# Side-chain replacements in an antibody Fv designed against a DUF4625 protein

The target was a DUF4625 domain-containing protein from Bacteroidota.

Target sequence: MKYFIPLLLAVFLITACNDDDDYDEHDYHLEYIATASVDLPDEFIYGNYYKIKGTIELPNTCYFYYNQYDYFYEGTTRLIYPIAHVDDGVSCDDEVSIAEFVIPVHALQQETYIFKFYTGEDESGEDTFLTLEVPVVIN

Starting Fv, with heavy (HC) and light (LC) chains each numbered sequentially: VH: EVQLVQSGAEVKKPGASVKVSCKASGYTFTDYDMHWVRQAPGQGLEWIGGIDPEDGKPVYRRKFQGRVTMTADTSTSTVYMELSSLRSEDTAVYYCAREGFFGGLDVWGQGTLVTVSS VL: DVQVTQSPSSLSASVGDRVTITCRSSQSDPKVRNSNKLSWYLHKPGKAPQLLIYEASNRASGVPDRFSGSGSGTDFTLTISSLQPEDFATYYCMQETVYPYTFGQGTKVEIK

Folding the sequences together gives this model.
Amino acid sequence: MKYFIPLLLAVFLITACNDDDDYDEHDYHLEYIATASVDLPDEFIYGNYYKIKGTIELPNTCYFYYNQYDYFYEGTTRLIYPIAHVDDGVSCDDEVSIAEFVIPVHALQQETYIFKFYTGEDESGEDTFLTLEVPVVIN
Amino acid sequence: EVQLVQSGAEVKKPGASVKVSCKASGYTFTDYDMHWVRQAPGQGLEWIGGIDPEDGKPVYRRKFQGRVTMTADTSTSTVYMELSSLRSEDTAVYYCAREGFFGGLDVWGQGTLVTVSS
Amino acid sequence: DVQVTQSPSSLSASVGDRVTITCRSSQSDPKVRNSNKLSWYLHKPGKAPQLLIYEASNRASGVPDRFSGSGSGTDFTLTISSLQPEDFATYYCMQETVYPYTFGQGTKVEIK
Repeated sequence: MKYFIPLLLAVFLITACNDDDDYDEHDYHLEYIATASVDLPDEFIYGNYYKIKGTIELPNTCYFYYNQYDYFYEGTTRLIYPIAHVDDGVSCDDEVSIAEFVIPVHALQQETYIFKFYTGEDESGEDTFLTLEVPVVIN
Repeated sequence: EVQLVQSGAEVKKPGASVKVSCKASGYTFTDYDMHWVRQAPGQGLEWIGGIDPEDGKPVYRRKFQGRVTMTADTSTSTVYMELSSLRSEDTAVYYCAREGFFGGLDVWGQGTLVTVSS
Repeated sequence: DVQVTQSPSSLSASVGDRVTITCRSSQSDPKVRNSNKLSWYLHKPGKAPQLLIYEASNRASGVPDRFSGSGSGTDFTLTISSLQPEDFATYYCMQETVYPYTFGQGTKVEIK
């Protein structure tokens, strides 16, 4: 009797303090996601508006896509990195899904557009790209 | 002309809910995301969340998750924001704002004052 | 979340002065670089905010040429080349590369 009471009280106090574990279930981090496909027109007509469409693969059920991306300018080149939100601290099912991305373009440059869509990293950790060109027709 | 017209001022007690409307005109409603931003007295601008009116999917800042609901009605070109379990610190001017084609909140509603007092 | 810090918190200047306001965004995720998706707003008491600059450097429609924006990555600047009496306001930057969108704390510009 006397030898159990101190041990049970210590165990009970320890277990009573562990009732708050919501922190990890609500956390996210961000990742660049590789472009799987892109649908570009053969040409832009100067002054027209376009919605560039493509796809990404979400590798498991912890990945969510909200049509967000980084967009970098290098002269006539546009670098595009789709961004996913990724759940932290939860179990993920290994179910691959496809999400669509949409990128607005107003064709206001006369030079050929060069698009580089992020496709991952090579073995040295350098970014890889799907590089596509869209010429501009001036009517 | 592109316009966002919001519903009128509201006075609420703590624990109540408020629903603010934002009617869009002069553009294709489903082509542009809509956002809600507030400013409490003496404070800066605070983003609450946004909605894509084409699919009706909202995204909320985490601190509002569970208290805010954003909806879009494409038949009336109107976005709604409902904030529940109101507290005195929710007293603010609430703005709807359209996200432009290349970003930026390019068109703003006139603002709706929500006052939460005992 | 991306943190956005404006500098200065307030300033006083005369009509005709060149005014510079800076905005620095954090990189809250080590794998995602911030882009130039940053916008600048003018806000006067009793009025809705007004977009001045989008994508770091593009003037919004109807915005006078004295307003210009520059920068990329994490460091951004709004410049008013010749301050006018109507430019008395609070200025905000906002990052919109990723949700949640985040505003700077604001810069109050007072004209002397």

All structures, and the effect of every replacement on binding, were inferred from computation rather than measured.

## 1. LC V98I

Here LC V98I lowered predicted binding. In CDR-L3, the valine had rested against target L30 and I83. Isoleucine, one carbon larger, kept both partners and added packing and a backbone hydrogen bond with target Q68, while LC S35 lost its backbone hydrogen bond to target D70. This mixture of gains and losses did not clearly explain the decline. The starting design was retained.

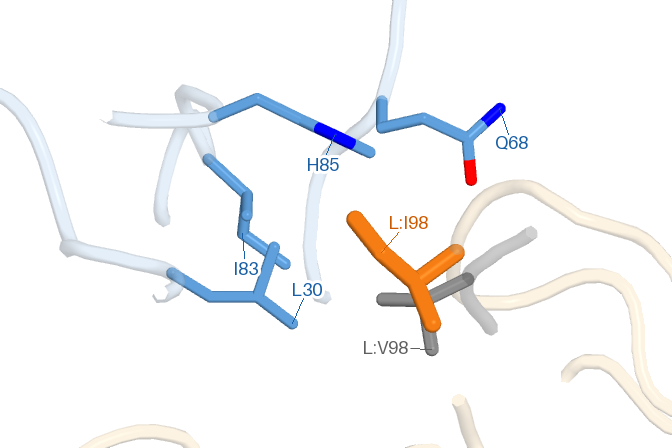
LC V98I beside target L30, Q68, I83 and H85, with the old side chain gray, the new one orange and target residues blue. These views use one predicted model apiece and draw its polar contacts as dashes; the discussion ignores those that don't recur across predictions.

## 2. HC D31Y

The predicted effect of HC D31Y was to weaken binding. Aspartate and tyrosine each only grazed target K51 from this CDR-H1 position, but the pose shifted: HC F101 gained contact with target H106, and HC F102 came away from target V105. Removing a negative charge near a lysine may have cost some electrostatic attraction. The aspartate was kept.

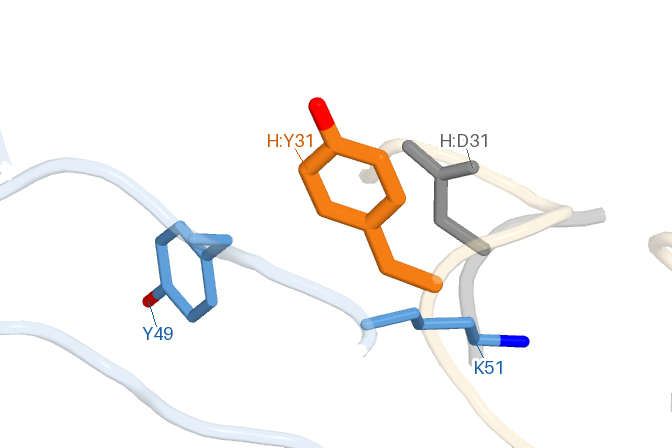
HC D31Y near target Y49 and K51.

## 3. LC R33K/K37R/T97G/Y99L

For LC R33K/K37R/T97G/Y99L, binding was expected to fall. In CDR-L1, lysine at position 33 preserved the backbone hydrogen bond to target Y32 and the packing against F72, but lacked the arginine's hydrogen bond to target Y81 and salt bridge with D127. LC R37 only brushed target Y69, where the lysine had both packed and bonded to the backbone.

In CDR-L3, LC G97 remained peripheral, as the threonine had been, and LC L99 still lay against target Y66 and Q68 but lost the backbone hydrogen bond to Q68. The pose also moved. The loss of polar contacts was a plausible cause, although no single replacement could be blamed, and none was carried forward.

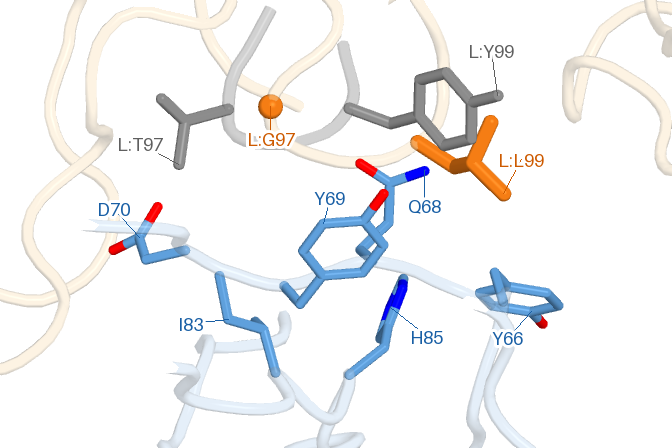
LC T97G/Y99L with target Y66, Q68, Y69, D70, I83 and H85.

## 4. LC N34S

In sum, LC N34S was a neutral change in predicted binding. Like asparagine, the smaller serine made only glancing contact from CDR-L1 with target D70 and F72. The neighbouring LC S35 lost its backbone hydrogen bond to target D70 without evident cost, which suggested that this loss alone had not caused the decline in step 1. The starting design remained the best design so far.

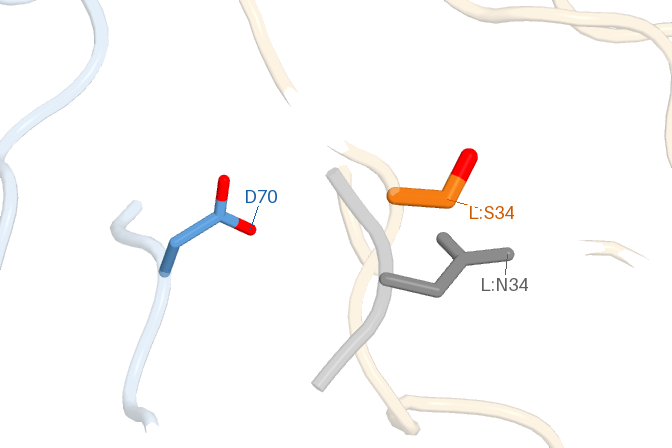
LC N34S next to target D70.

## 5. LC N34L

After LC N34L, the Fv was predicted to hold the target more tightly than the best design so far did. Leucine, like asparagine, only skimmed target D70 and F72, so direct contacts did not account for the gain. The pose shifted, and a nonpolar side chain may have helped CDR-L1 settle more favorably against the target's strand. LC N34L was carried forward.

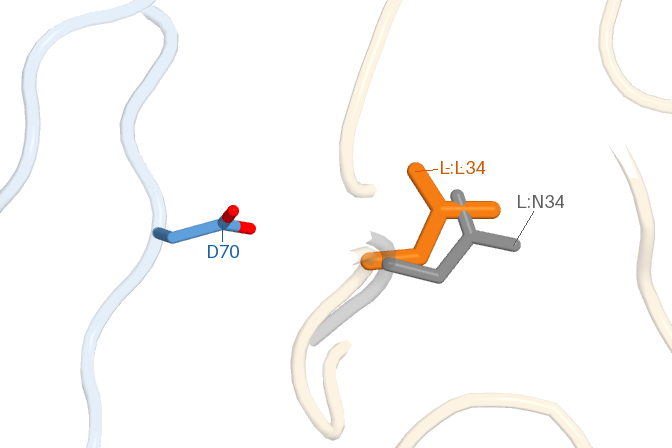
LC N34L beside target D70, with the old binder laid onto the new pose.

## 6. LC L34K

Here LC L34K sharply lowered predicted binding. Despite its positive charge, lysine formed no salt bridge with target D70 and, like leucine, stayed at the fringe of that residue and F72. In the altered pose, HC R62 reached target Y23 and LC E55 hydrogen-bonded to target Y73. However, HC F101 left target K51, LC R33 left target F72, and LC S35 lost its backbone bond to target D70. A charge here appeared to disturb the seating of both chains, so leucine was retained.

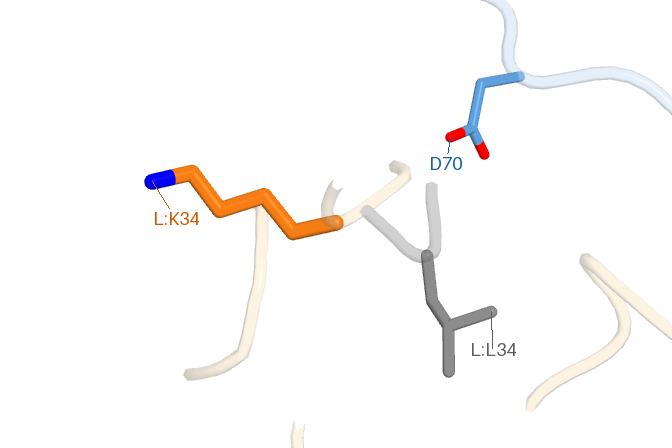
LC L34K next to target D70.

## 7. HC D52E and LC R33S/T97G/Y99L

The computed effect of HC D52E with LC R33S/T97G/Y99L was to weaken binding greatly. The variant could not be placed reliably on the target, leaving its contacts unknown. Beforehand, HC D52 in CDR-H2 had made no consistent contact, and LC T97 only marginal ones. By contrast, LC R33 had engaged target Y32, F72 and Y81, and LC Y99 had engaged target Y66, Q68 and H85. Shrinking these two well-connected residues was a likely source of harm, but their effects were not isolated. The set was discarded.

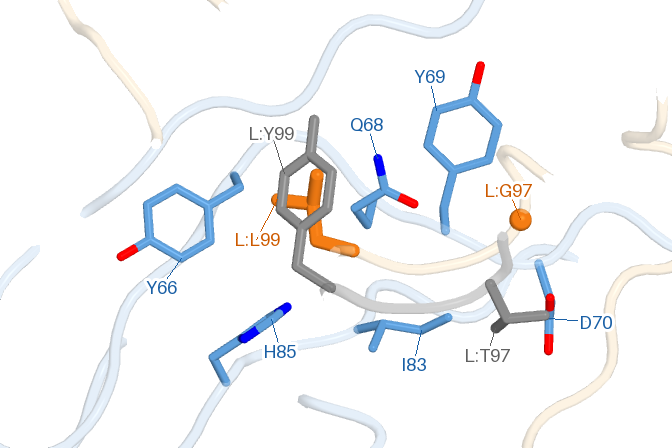
LC T97G/Y99L shown with target Y66, Q68, Y69, D70, I83 and H85.

## 8. HC F101Y

For HC F101Y, binding was expected to hold steady. This CDR-H3 phenylalanine had packed against target Y49, K51 and P104. Tyrosine kept those partners in a shifted pose and added a hydrogen bond to the backbone of target Y50. A hydroxyl must give up bonds to water to make such a contact, which may explain the absence of a net gain. The replacement was not adopted.

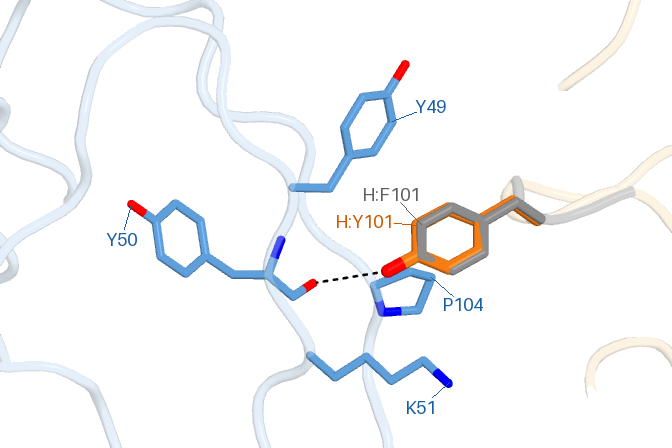
HC F101Y among target Y49, Y50, K51 and P104, with the old binder laid onto the new pose.

## 9. LC Q27W

LC Q27W amounted to a neutral change in the prediction. The CDR-L1 glutamine had scarcely reached target L30, whereas the large indole ring packed against it. Elsewhere, LC D1 lost a backbone hydrogen bond to target Y28, and LC S35 no longer rested on target F72. The new hydrophobic contact may have been offset by these losses, and the glutamine stayed.

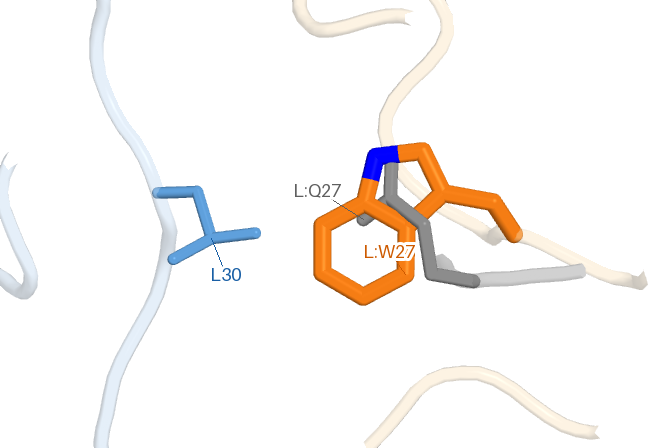
LC Q27W beside target L30.

## 10. HC F102W

After HC F102W, the modelled Fv held the target more loosely than the best design so far did. From CDR-H3, the phenylalanine had contacted target Y49, P104, V105 and H106. With tryptophan, the pose shifted and only the packing against H106 survived. The bulkier ring system apparently fitted this surface less well, and phenylalanine was kept.

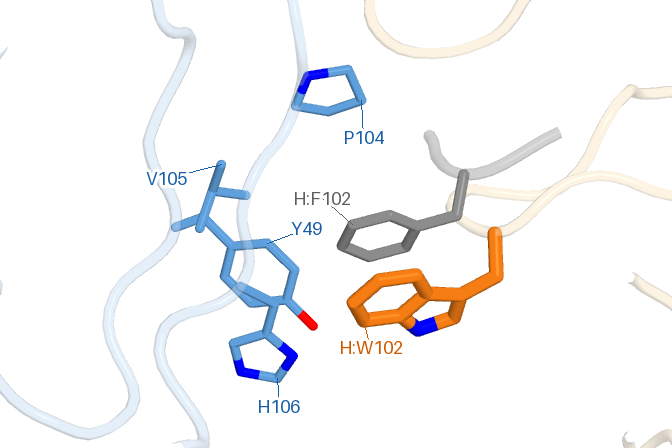
HC F102W with target Y49, P104, V105 and H106.

## 11. HC K57I/F101W and LC K37R/V98D

Here HC K57I/F101W with LC K37R/V98D lowered predicted binding severely. No dependable pose emerged, so only the earlier contacts could be examined. HC K57 in CDR-H2 had lacked a steady partner, HC F101 had lain against target Y49, K51 and P104, and LC K37 had packed and hydrogen-bonded with target Y69. LC V98 had covered target L30 and I83. Placing a carboxylate on that hydrophobic patch was a reasonable suspect, but the combined result could not be assigned to any one replacement. The variant was set aside.

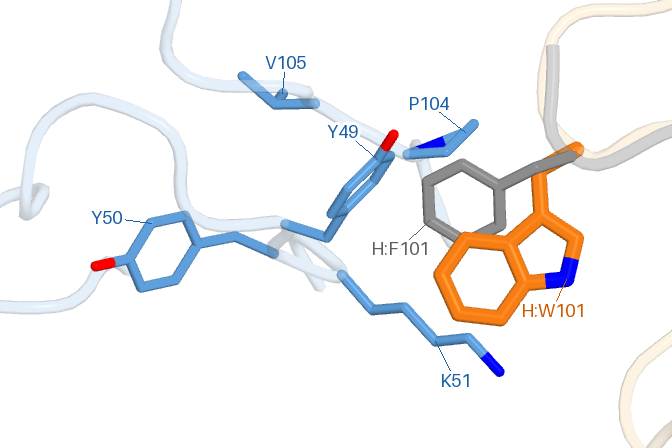
HC F101W near target Y49, Y50, K51, P104 and V105, with the variant laid onto the earlier design's pose.

## 12. LC T97D

What LC T97D did to predicted binding was weaken it. The CDR-L3 threonine had lightly touched target Q68, Y69, D70 and I83, whereas aspartate brought a negative charge close to that of D70. The pose moved, LC K37 exchanged its packing against target Y69 for a hydrogen bond to that residue's backbone, and LC D1 lost its backbone bond to target Y28. Repulsion between the carboxylates was the simplest interpretation. The replacement was dropped.

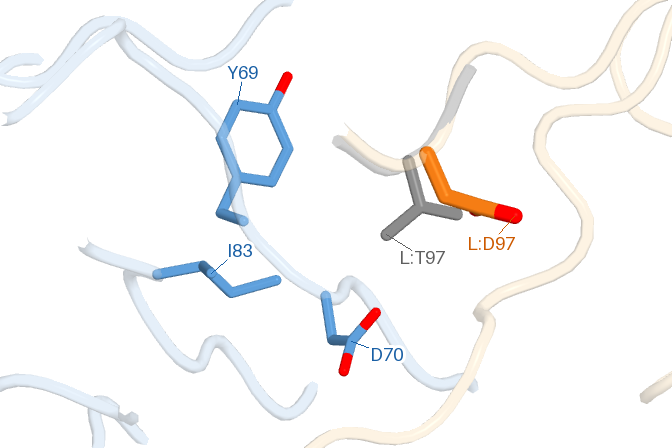
LC T97D beside target Y69, D70 and I83.

## 13. LC S35H

For LC S35H, binding was expected to stay about level. Histidine reproduced the serine's contacts from CDR-L1, hydrogen-bonding to target D70 through both backbone and side chain and packing against D70 and F72. The pose shifted, and LC R33 lost contact with target F72. The site seemed to tolerate a larger polar residue without benefiting from it, and serine remained.

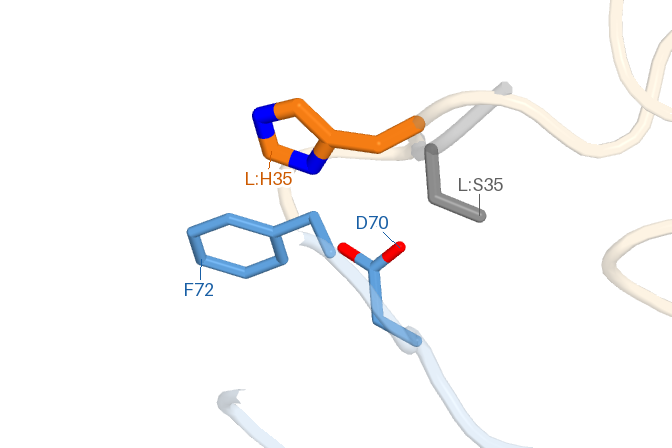
LC S35H with target D70 and F72, with the old binder laid onto the new pose.

## 14. LC K31R/E96D/T97S/V98I

Taken together, LC K31R/E96D/T97S/V98I was a predicted improvement. In CDR-L1, LC R31 packed against target H29, whereas the lysine had only grazed target Y32. In CDR-L3, position 96 still had no steady partner, and LC S97 brushed only target Q68. LC I98 extended the valine's packing on target L30 and I83 to include Q68 and H85. As the pose shifted, LC L34 gained a backbone hydrogen bond to target D70, and LC D1 lost its backbone bond to target Y28.

Because LC V98I alone had been unfavorable in step 1, its effect may have depended on its neighbours, or the other replacements may have outweighed it. All four were carried forward together.

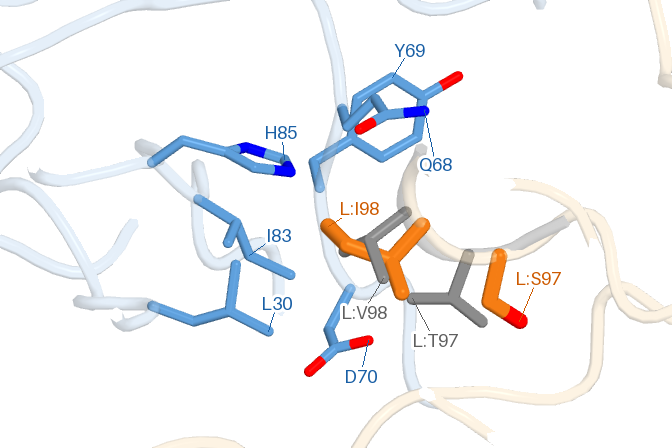
LC T97S/V98I among target L30, Q68, Y69, D70, I83 and H85.

## 15. HC F101W

After HC F101W, the Fv was predicted to grip the target more tightly than the best design so far did. Tryptophan packed against target K51 and P104 just as phenylalanine had, so no new partner explained the gain. Its broader ring may have covered the proline and the lysine's aliphatic stem more fully. The result also suggested that this replacement had not by itself caused the decline in step 11. It was kept.

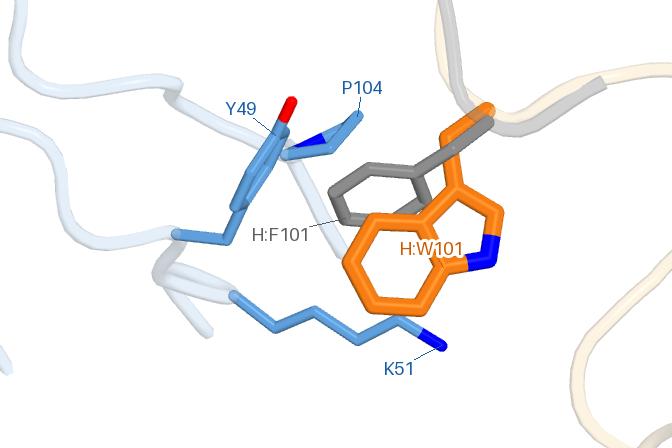
HC F101W beside target Y49, K51 and P104, with the old binder laid onto the new pose.

## The final design and the target's preferences

The best design overall carried HC F101W and LC K31R/N34L/E96D/T97S/V98I. Its predicted binding was far better than that of the starting Fv, and its interface was modelled with confidence.

Final sequences: VH: EVQLVQSGAEVKKPGASVKVSCKASGYTFTDYDMHWVRQAPGQGLEWIGGIDPEDGKPVYRRKFQGRVTMTADTSTSTVYMELSSLRSEDTAVYYCAREGWFGGLDVWGQGTLVTVSS VL: DVQVTQSPSSLSASVGDRVTITCRSSQSDPRVRLSNKLSWYLHKPGKAPQLLIYEASNRASGVPDRFSGSGSGTDFTLTISSLQPEDFATYYCMQDSIYPYTFGQGTKVEIK

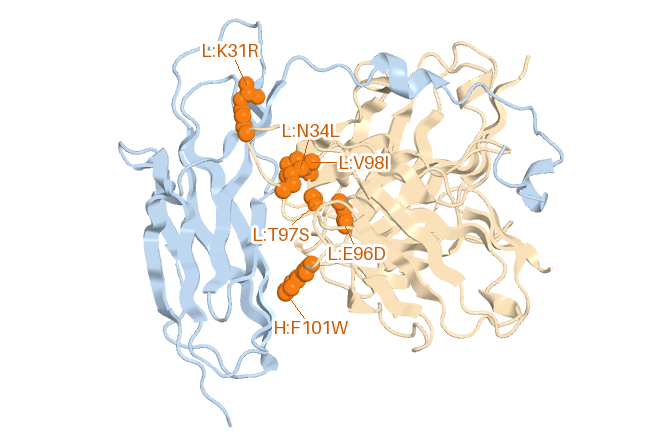
The final complex, with the target pale blue, the binder pale orange and side chains that differ from the start as orange spheres.

In CDR-H3, the predictions favored aromatic residues of different sizes: tryptophan at HC 101 against target K51 and P104, and phenylalanine at HC 102 across target Y49 and P104 to H106. HC D31 formed a salt bridge with target K51, while HC K57 and V59 rested on target Y66.

The light chain combined backbone hydrogen bonds with hydrophobic packing. LC D29, R33, L34 and S35 bonded to target L30, Y32 and D70, with leucine the preferred residue tested at LC 34. Branched nonpolar side chains at LC 32 and 98 covered target L30, the latter also reaching I83, and LC Y99 engaged target Y66, Q68 and H85. Isoleucine at LC 98 was favored only alongside LC R31, L34, D96 and S97.

The predictions disfavored lysine at LC 34, aspartate at LC 97 near target D70, tyrosine at HC 31 and tryptophan at HC 102. Combinations that replaced LC R33 and Y99, or that placed a charge at LC 98, also fared poorly. Added contacts alone were an unreliable guide to predicted binding, so each replacement was best judged together with the changes it brought elsewhere in the interface.